Scientist: Which surface of the target does the binder cover?

Colleague: A largely hydrophobic patch formed by a helix and a neighbouring loop, with acidic residues along its edge. The target is a response regulator receiver domain-containing protein from Pseudomonadota. Everything I say about structures and binding comes from computation, and none of it has been measured.

Scientist: Here is the target sequence: MPMDASPNHVARLTGKRVLVVEDEALVSMLIEDELRDAGAEVVGPAISVDDALRLVETAATAGGISAAVLDINLDGQHVAPVADQLAALNVPFLFATGYGANYDVGGHGAVPVVQKPFDLEQLVATVEALACASTRR

And here is the starting design, a 78-residue minibinder: SGKMRRYVLHFARFIRRLVAENVGSQDLIASIDAIIEAVESGVDADDPAFQARFHRLQERILAAYLAELAEKRRREGQ

Predicted starting complex, target first:
């Protein structure tokens, strides 16, 4: 059965820069692969809170960040400082949670949460909704 | 759950491609194929023992991949 071949179908995140904060290398590579297949430029990945904070600061002066994927359980560190900085910059983001993890999202309870292992189509669709909503002004 | 099943199949196919292109280990390929076959034949992808088995395979793959990167780096330093 033929698929819809419209140009919009294959380039959902073209022109978008997406930050990935994830310390598990194969999971990070999988997320990066899916985002790049959708047309995104991947910023990072950042493997620690300190790396993520530095990347956010650098990217703010080099073209910005359209959306971010933040692993809540980043090597035992709270990701809230990264979320705080992104919020201050009006960068939308989602949290990824580890299998069976308890987490504290700080003051960011309205932010989308995707549980790992997640549906990768759902992950990309959520990033697209976040990144594209901010550009409709 | 259906989400876990789809995730495991997609991830296993991704790491199969990564191993085939960068590592070339037939033992790792066979192990990945066994994961795919188990899920396709109805093994519960949410089962903790299955997840532990898949996680251990992922660790082996990462180690093999990093070893290949290190060897490539050594050759380039000559």
């Amino acid at each position: 059965m033929p698929m819809d071949a419209s140009p919009n179908h294959v380039a959902r995140l073209t022109g978008k820069r997406v930050l990935v904060v994830e310390d598990e290398a194969l999971v990070s590579m999988l997320i990066e692969d899916e985002l790049r297949d959708a047309g995104a430029e991947v910023v990072g990945p950042a493997i620690s809170v300190d790396d993520a904070l530095r990347l956010v600061e650098t990217a703010a002066t080099a073209g910005g960040i359209s959306a971010a994927v933040l692993d809540i359980n980043l090597d035992g560190q709270h990701v809230a400082p990264v979320a705080d900085q992104l919020a201050a910059l009006n960068v939308p983001f989602l949290f990824a949670t580890g299998y069976g993890a308890n987490y504290d999202v700080g003051g960011h309870g309205a932010v989308p949460v995707v549980q790992k292992p997640f549906d990768l189509e759902q992950l990309v669709a959520t990033v697209e909704a976040l990144a594209c909503a901010s550009t409709r002004r | 759950s259906g989400k876990m099943r789809r995730y495991v199949l997609h991830f296993a196919r991704f790491i199969r491609r990564l191993v085939a292109e960068n590592v070339g280990s037939q033992d790792l390929i066979a192990s990945i194929d066994a994961i795919i076959e188990a899920v396709e034949s109805g093994v519960d992808a949410d089962d903790p023992a299955f997840q532990a088995r898949f996680h251990r395979l992922q660790e082996r793959i990462l180690a093999a991949y990093l070893a290949e990167l290190a060897e490539k780096r050594r050759r380039e330093g000559q």

How do they fit together?

Colleague: The binder's first and third helices lie over the target helix that runs through A25, L26, V27, M29, L30, D33 and E34. The first also reaches target P117, F118 and L120.

Scientist: The first trial is M4→R, in the binder's first helix, where methionine rests against target P117. What happens?

Colleague: Predicted affinity is much lower, and the variant has no reliable placement on the target. A proline ring offers a nonpolar surface, which probably suits methionine better than a charged side chain.

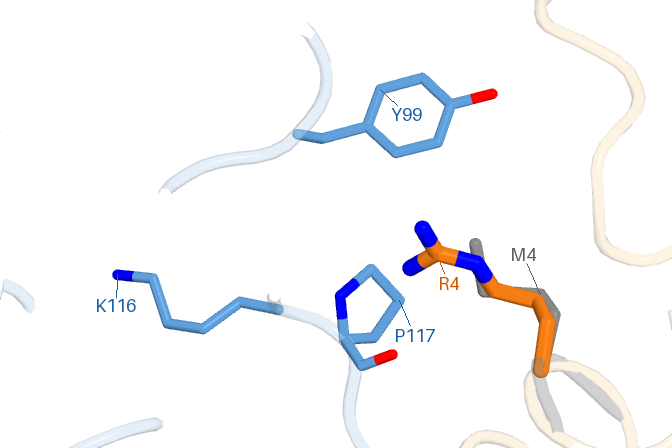
M4→R overlaid on the earlier pose near target Y99, K116 and P117, with the old side chain gray, the new one orange and target residues blue. Dashes in these pictures mark polar contacts in a single prediction; the description keeps to bonds found in a majority of the models.

Scientist: Further along that helix, binder F14 lies against target M29, L30 and D33. What does F14→L do?

Colleague: It underperforms the starting design in silico, and its binding position is uncertain. Leucine is still hydrophobic, but it likely covers less of M29 and L30 than the broad ring does.

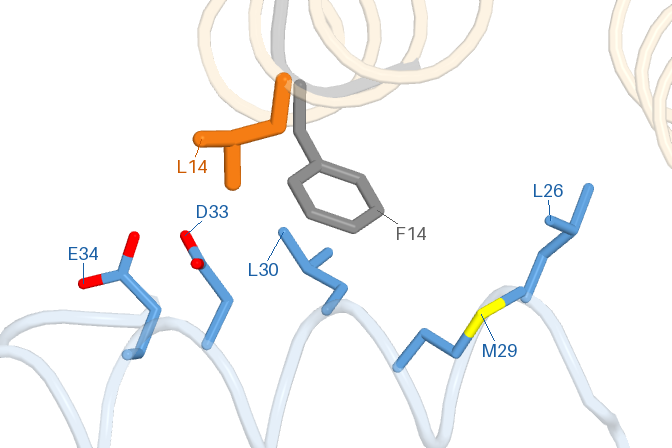
F14→L overlaid on the earlier pose beside target L26, M29, L30, D33 and E34.

Scientist: And F14→N, replacing that same ring with an amide?

Colleague: Predicted affinity falls steeply, with no dependable complex. Asparagine gives up both size and hydrophobic character, which may be why it costs more than leucine.

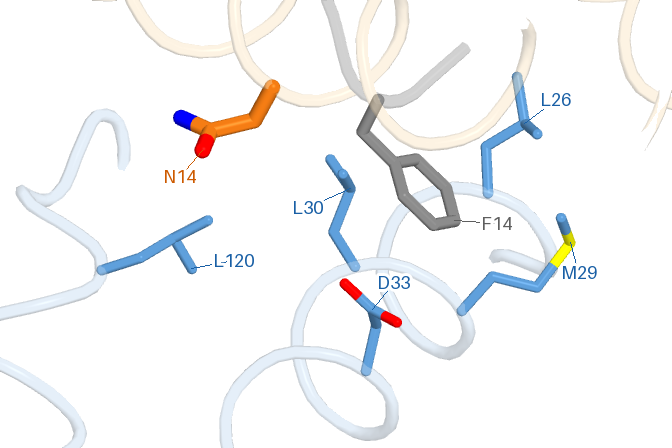
F14→N with target L26, M29, L30, D33 and L120.

Scientist: Binder L18, also in the first helix, only grazes target L26 and M29. How does L18→I fare?

Colleague: It underperforms badly in silico, and no clear docking emerges. Such light contacts don't explain that. Isoleucine branches right next to the backbone, so it may disturb the helix or its fit with neighbours.

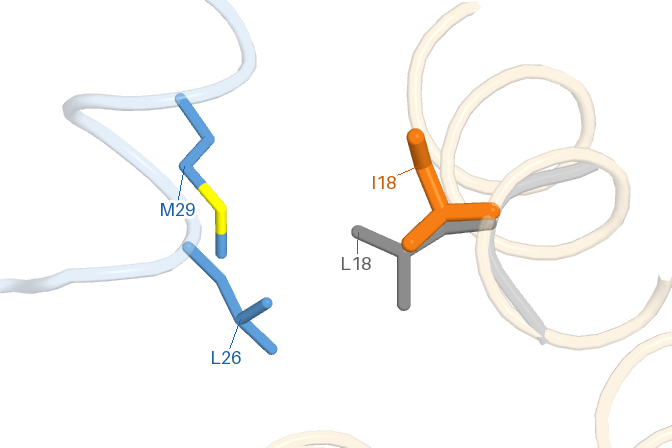
L18→I overlaid on the earlier pose near target L26 and M29.

Scientist: In the binder's third helix, I61 just brushes target L26. What about I61→R?

Colleague: The result is a far lower predicted affinity and an uncertain pose. A charge beside L26 could be unwelcome, but so could any departure from isoleucine's shape.

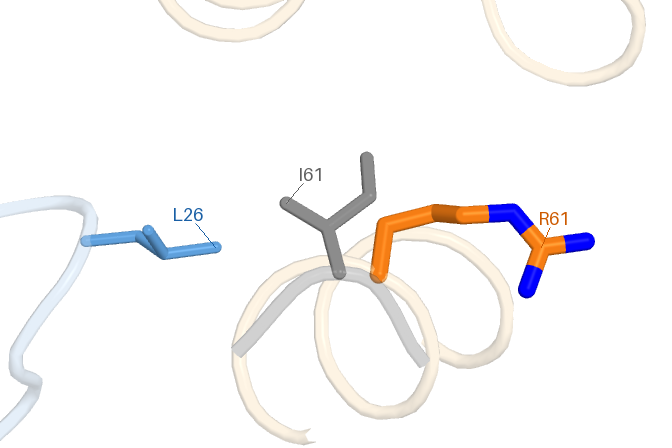
I61→R overlaid on the earlier pose next to target L26.

Scientist: Back in the first helix, binder Y7 sits against target L30, P117 and F118. What comes of Y7→N?

Colleague: Predicted affinity is essentially unchanged, so the starting design remains the best design so far. Asparagine loses L30, but it hydrogen-bonds to the backbone of P117 and F118 and lies against both, as well as D119. Loops often leave backbone groups free for an amide, and these bonds plausibly offset the lost ring.

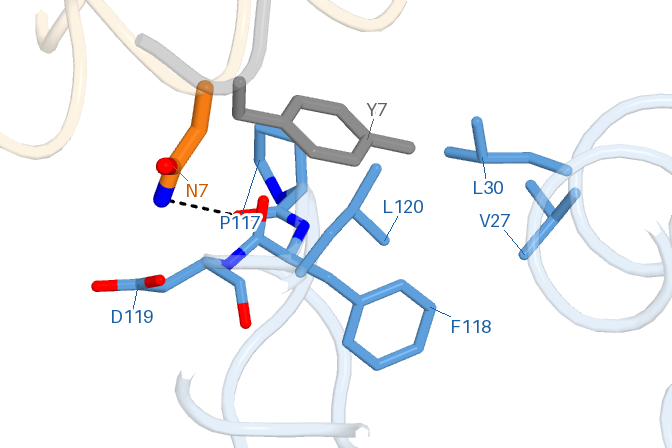
Y7→N with target V27, L30, P117, F118, D119 and L120.

Scientist: The next trial is M4→A, at the binder methionine that meets target P117. How does it compare?

Colleague: It falls far short of the starting design in silico and finds no convincing position. Alanine is probably too short to reach the proline. Together with arginine, this suggests the site needs both reach and a nonpolar tip.

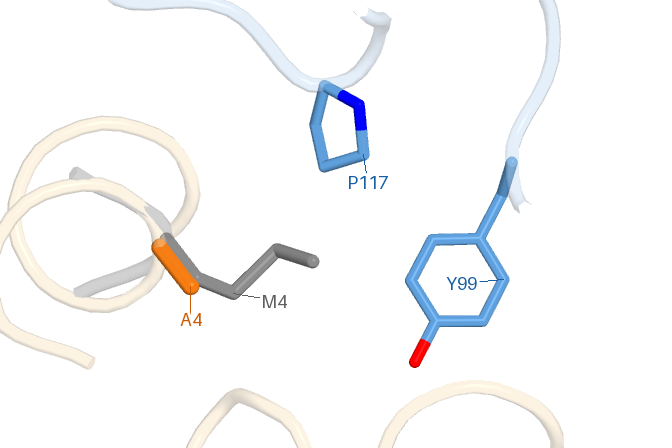
M4→A overlaid on the earlier pose near target Y99 and P117.

Scientist: Binder H10, in the first helix, hydrogen-bonds to target E34 and rests against it and L120. What does H10→W give?

Colleague: Much lower predicted affinity, without a trustworthy pose. Tryptophan can donate a hydrogen bond too, but its larger ring system may not fit between E34 and L120 with the donor aimed at the carboxylate.

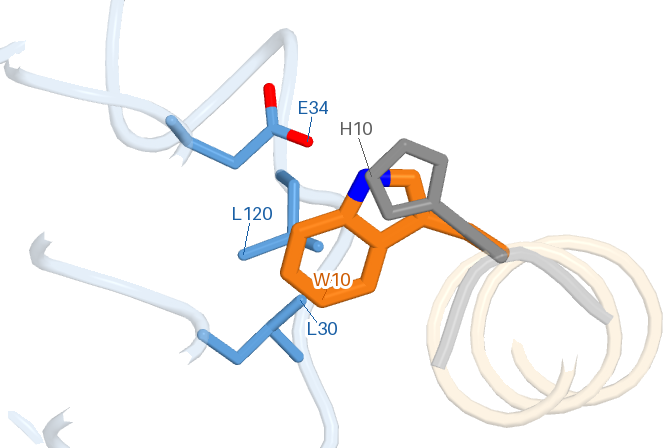
H10→W overlaid on the earlier pose with target L30, E34 and L120.

Scientist: On the same helix, binder R17 forms a salt bridge with target D33. And R17→H?

Colleague: That variant underperforms by a wide margin in silico, and its placement is unresolved. Histidine is shorter and mostly uncharged at neutral pH, so it probably cannot maintain the salt bridge.

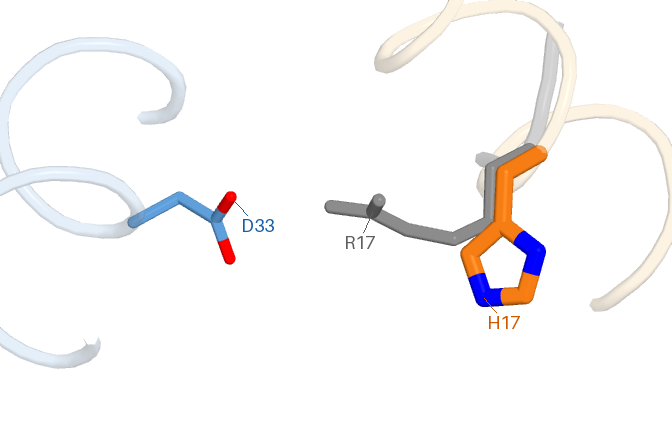
R17→H overlaid on the earlier pose beside target D33.

Scientist: In the third helix, binder Y65 leans on target M29. What happens with Y65→L?

Colleague: It outperforms the starting design in silico and becomes the best design so far, so L65 is carried forward. The leucine leaves M29 and makes only a glancing contact with L26, so the contacts don't account for the gain. Perhaps a smaller side chain lets the helices settle more comfortably on the target.

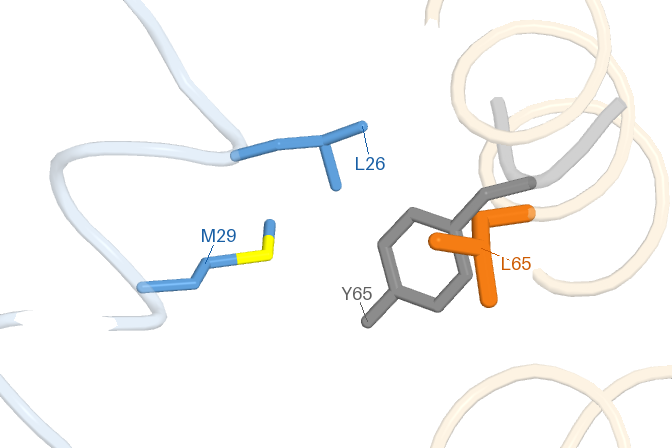
Y65→L with target L26 and M29.

Scientist: Binder F11, in the first helix, nestles against target L26, V27 and L30. How does F11→W do on that background?

Colleague: Predicted affinity is far below that of the best design so far, and no pose is well supported. Tryptophan is aromatic too, but these aliphatic residues seem to form a space that matches phenylalanine's size and shape.

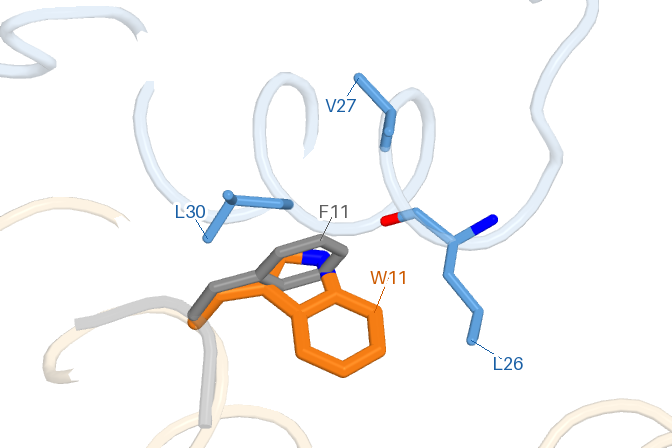
F11→W overlaid on the earlier pose among target L26, V27 and L30.

Scientist: Next is I61→L, at the binder isoleucine that skims target L26. What is the prediction?

Colleague: A large drop in predicted affinity, with the docking left in doubt. Leucine has the same size and no charge, so charge alone cannot explain both losses here. Isoleucine's shape may matter, possibly for packing within the binder, though its faint target contact doesn't settle that.

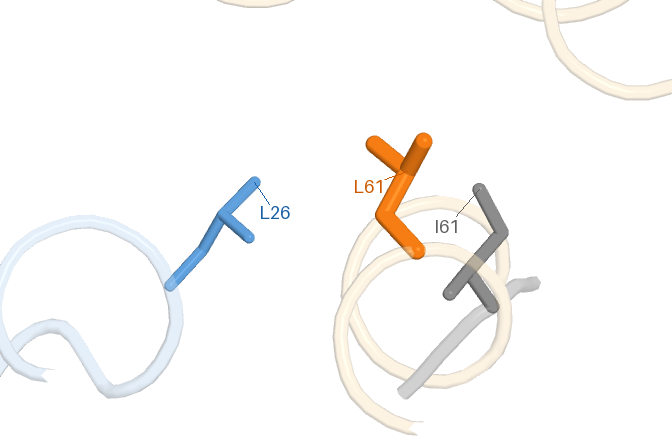
I61→L next to target L26.

Scientist: Its neighbour, binder L62, contacts target A25 in the best design so far. What about L62→F?

Colleague: In silico it underperforms heavily and has no credible bound position. Alanine's tiny side chain lets the helices approach closely, and a rigid ring might hold them apart.

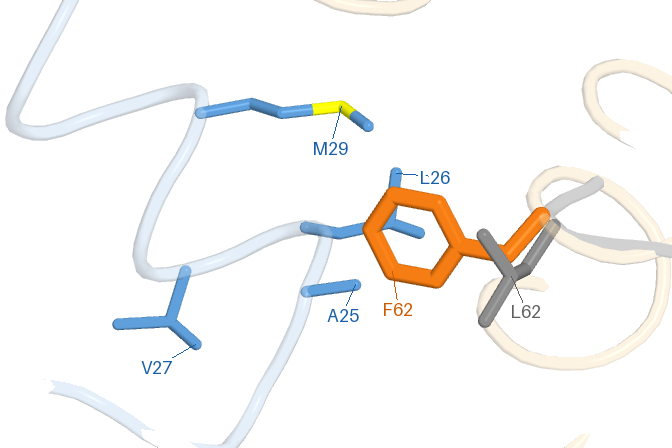
L62→F overlaid on the earlier pose with target A25, L26, V27 and M29.

Scientist: Binder L18 still has its light contact with target L26 and M29. What does L18→A do?

Colleague: Predicted affinity is again much lower, and the pose is unreliable. Alanine favors helices, so helix preference isn't the whole story at this position. It may also need a side chain long enough to fill the edge of the interface.

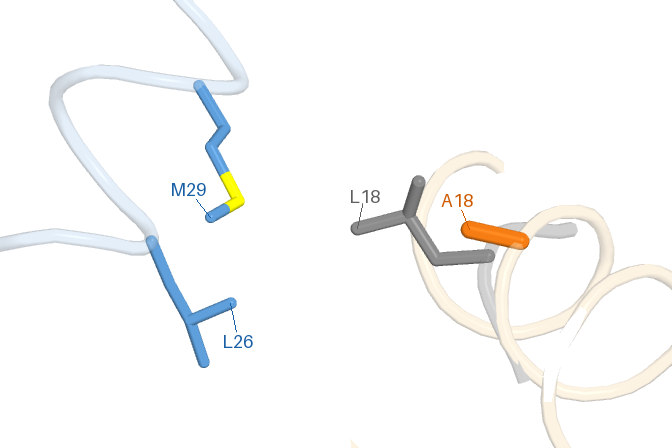
L18→A overlaid on the earlier pose near target L26 and M29.

Scientist: Binder I15, in the first helix, scarcely reaches target L26. How does I15→L turn out?

Colleague: Predicted affinity is higher, and the design with L15 and L65 is now the best design so far. The leucine sits firmly against L26. Moving the branch one carbon further from the backbone likely improves that fit, and leucine also tends to suit helices better.

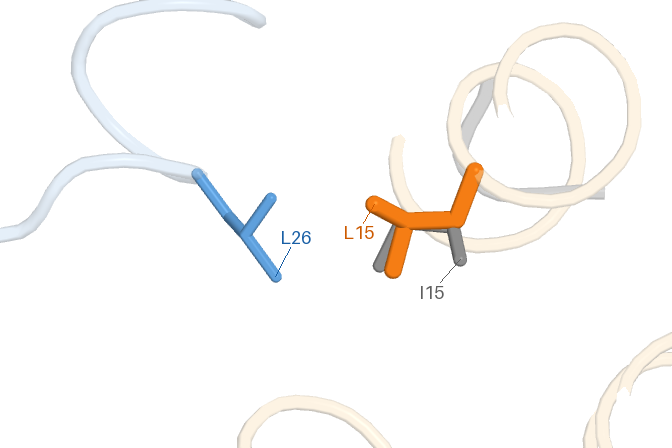
I15→L beside target L26.

Scientist: On that design, what does F11→I do to the binder's contact with target L26, V27 and L30?

Colleague: The variant underperforms severely in silico, with no firm placement. Isoleucine probably leaves part of the ring's space empty, so hydrophobicity alone seems insufficient.

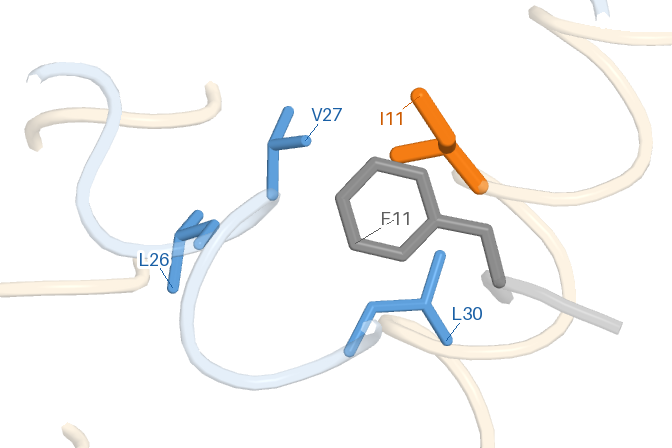
F11→I with target L26, V27 and L30.

Scientist: And F11→E, facing those same target residues?

Colleague: Far lower predicted affinity, and again no secure pose. Glutamate would lose the ring and bury a charge among nonpolar groups. With larger, smaller and charged replacements all losing, phenylalanine looks closely matched to this spot.

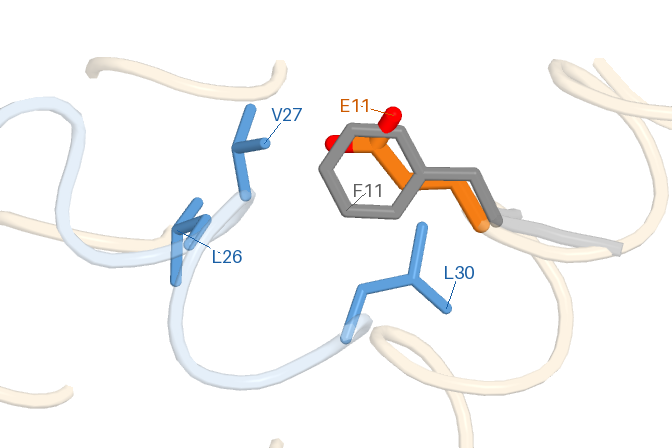
F11→E overlaid on the earlier pose among target L26, V27 and L30.

Scientist: Now L18→R, at the binder leucine on the fringe of target L26 and M29. What follows?

Colleague: It is about level with the best design so far in silico, so L18 stays. Arginine forms a salt bridge with target D33, which may compensate for the leucine. Both have some length and neither branches next to the backbone, which could set them apart from alanine and isoleucine.

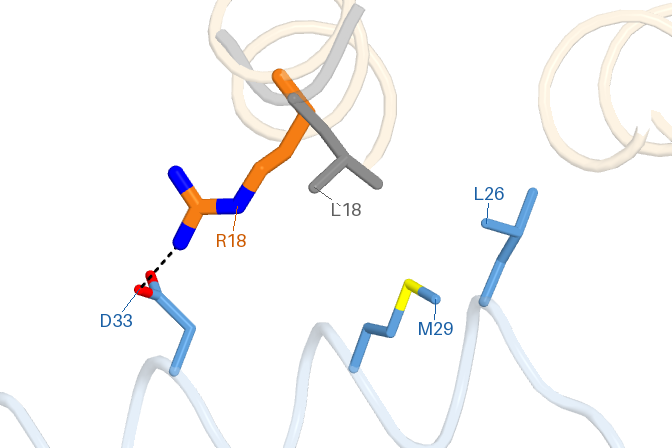
L18→R with target L26, M29 and D33.

Scientist: Which design comes out best overall?

Colleague: The one carrying Y65→L and I15→L: SGKMRRYVLHFARFLRRLVAENVGSQDLIASIDAIIEAVESGVDADDPAFQARFHRLQERILAALLAELAEKRRREGQ

It far outperforms the starting design in silico, and its interface is predicted with confidence. Binder L15, Q58, I61 and L62 gather with F11 around target L26. Binder K3 also hydrogen-bonds to the backbone of target Q115 and P117, although no trial tests that position.

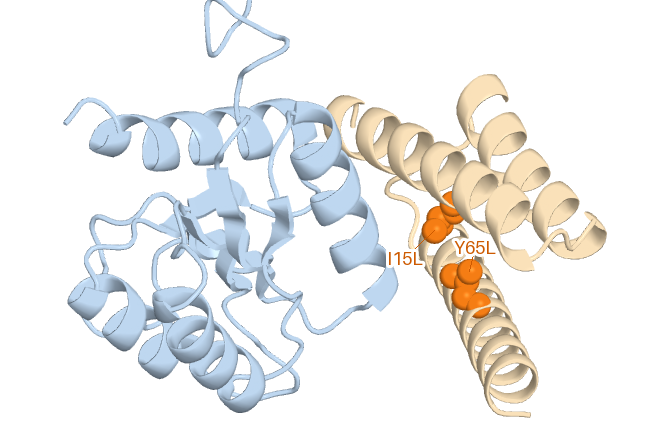
The whole final complex, with the target pale blue, the binder pale orange and the side chains that differ from the start as orange spheres.

Scientist: So what does this target want from a binder?

Colleague: The predictions favor closely fitted hydrophobic side chains over target L26, V27, M29 and L30. On the binder, that means phenylalanine at 11 and 14, leucine at 15 and 62, isoleucine at 61, and leucine rather than tyrosine at 65. Around that core, they favor methionine at 4 against target P117, histidine at 10 to hydrogen-bond with E34, and arginine at 17 to pair with D33.

There is some freedom at the edges, where a polar contact can stand in for a nonpolar one: binder position 7 takes tyrosine or asparagine, and 18 takes leucine or arginine. The predictions argue against larger rings at 10, 11 and 62, smaller side chains at 4, 11, 14, 17 and 18, and charges at 4, 11 and 61. Even swapping leucine and isoleucine needs judging site by site, since predicted affinity favors leucine at 15 and 18 but isoleucine at 61.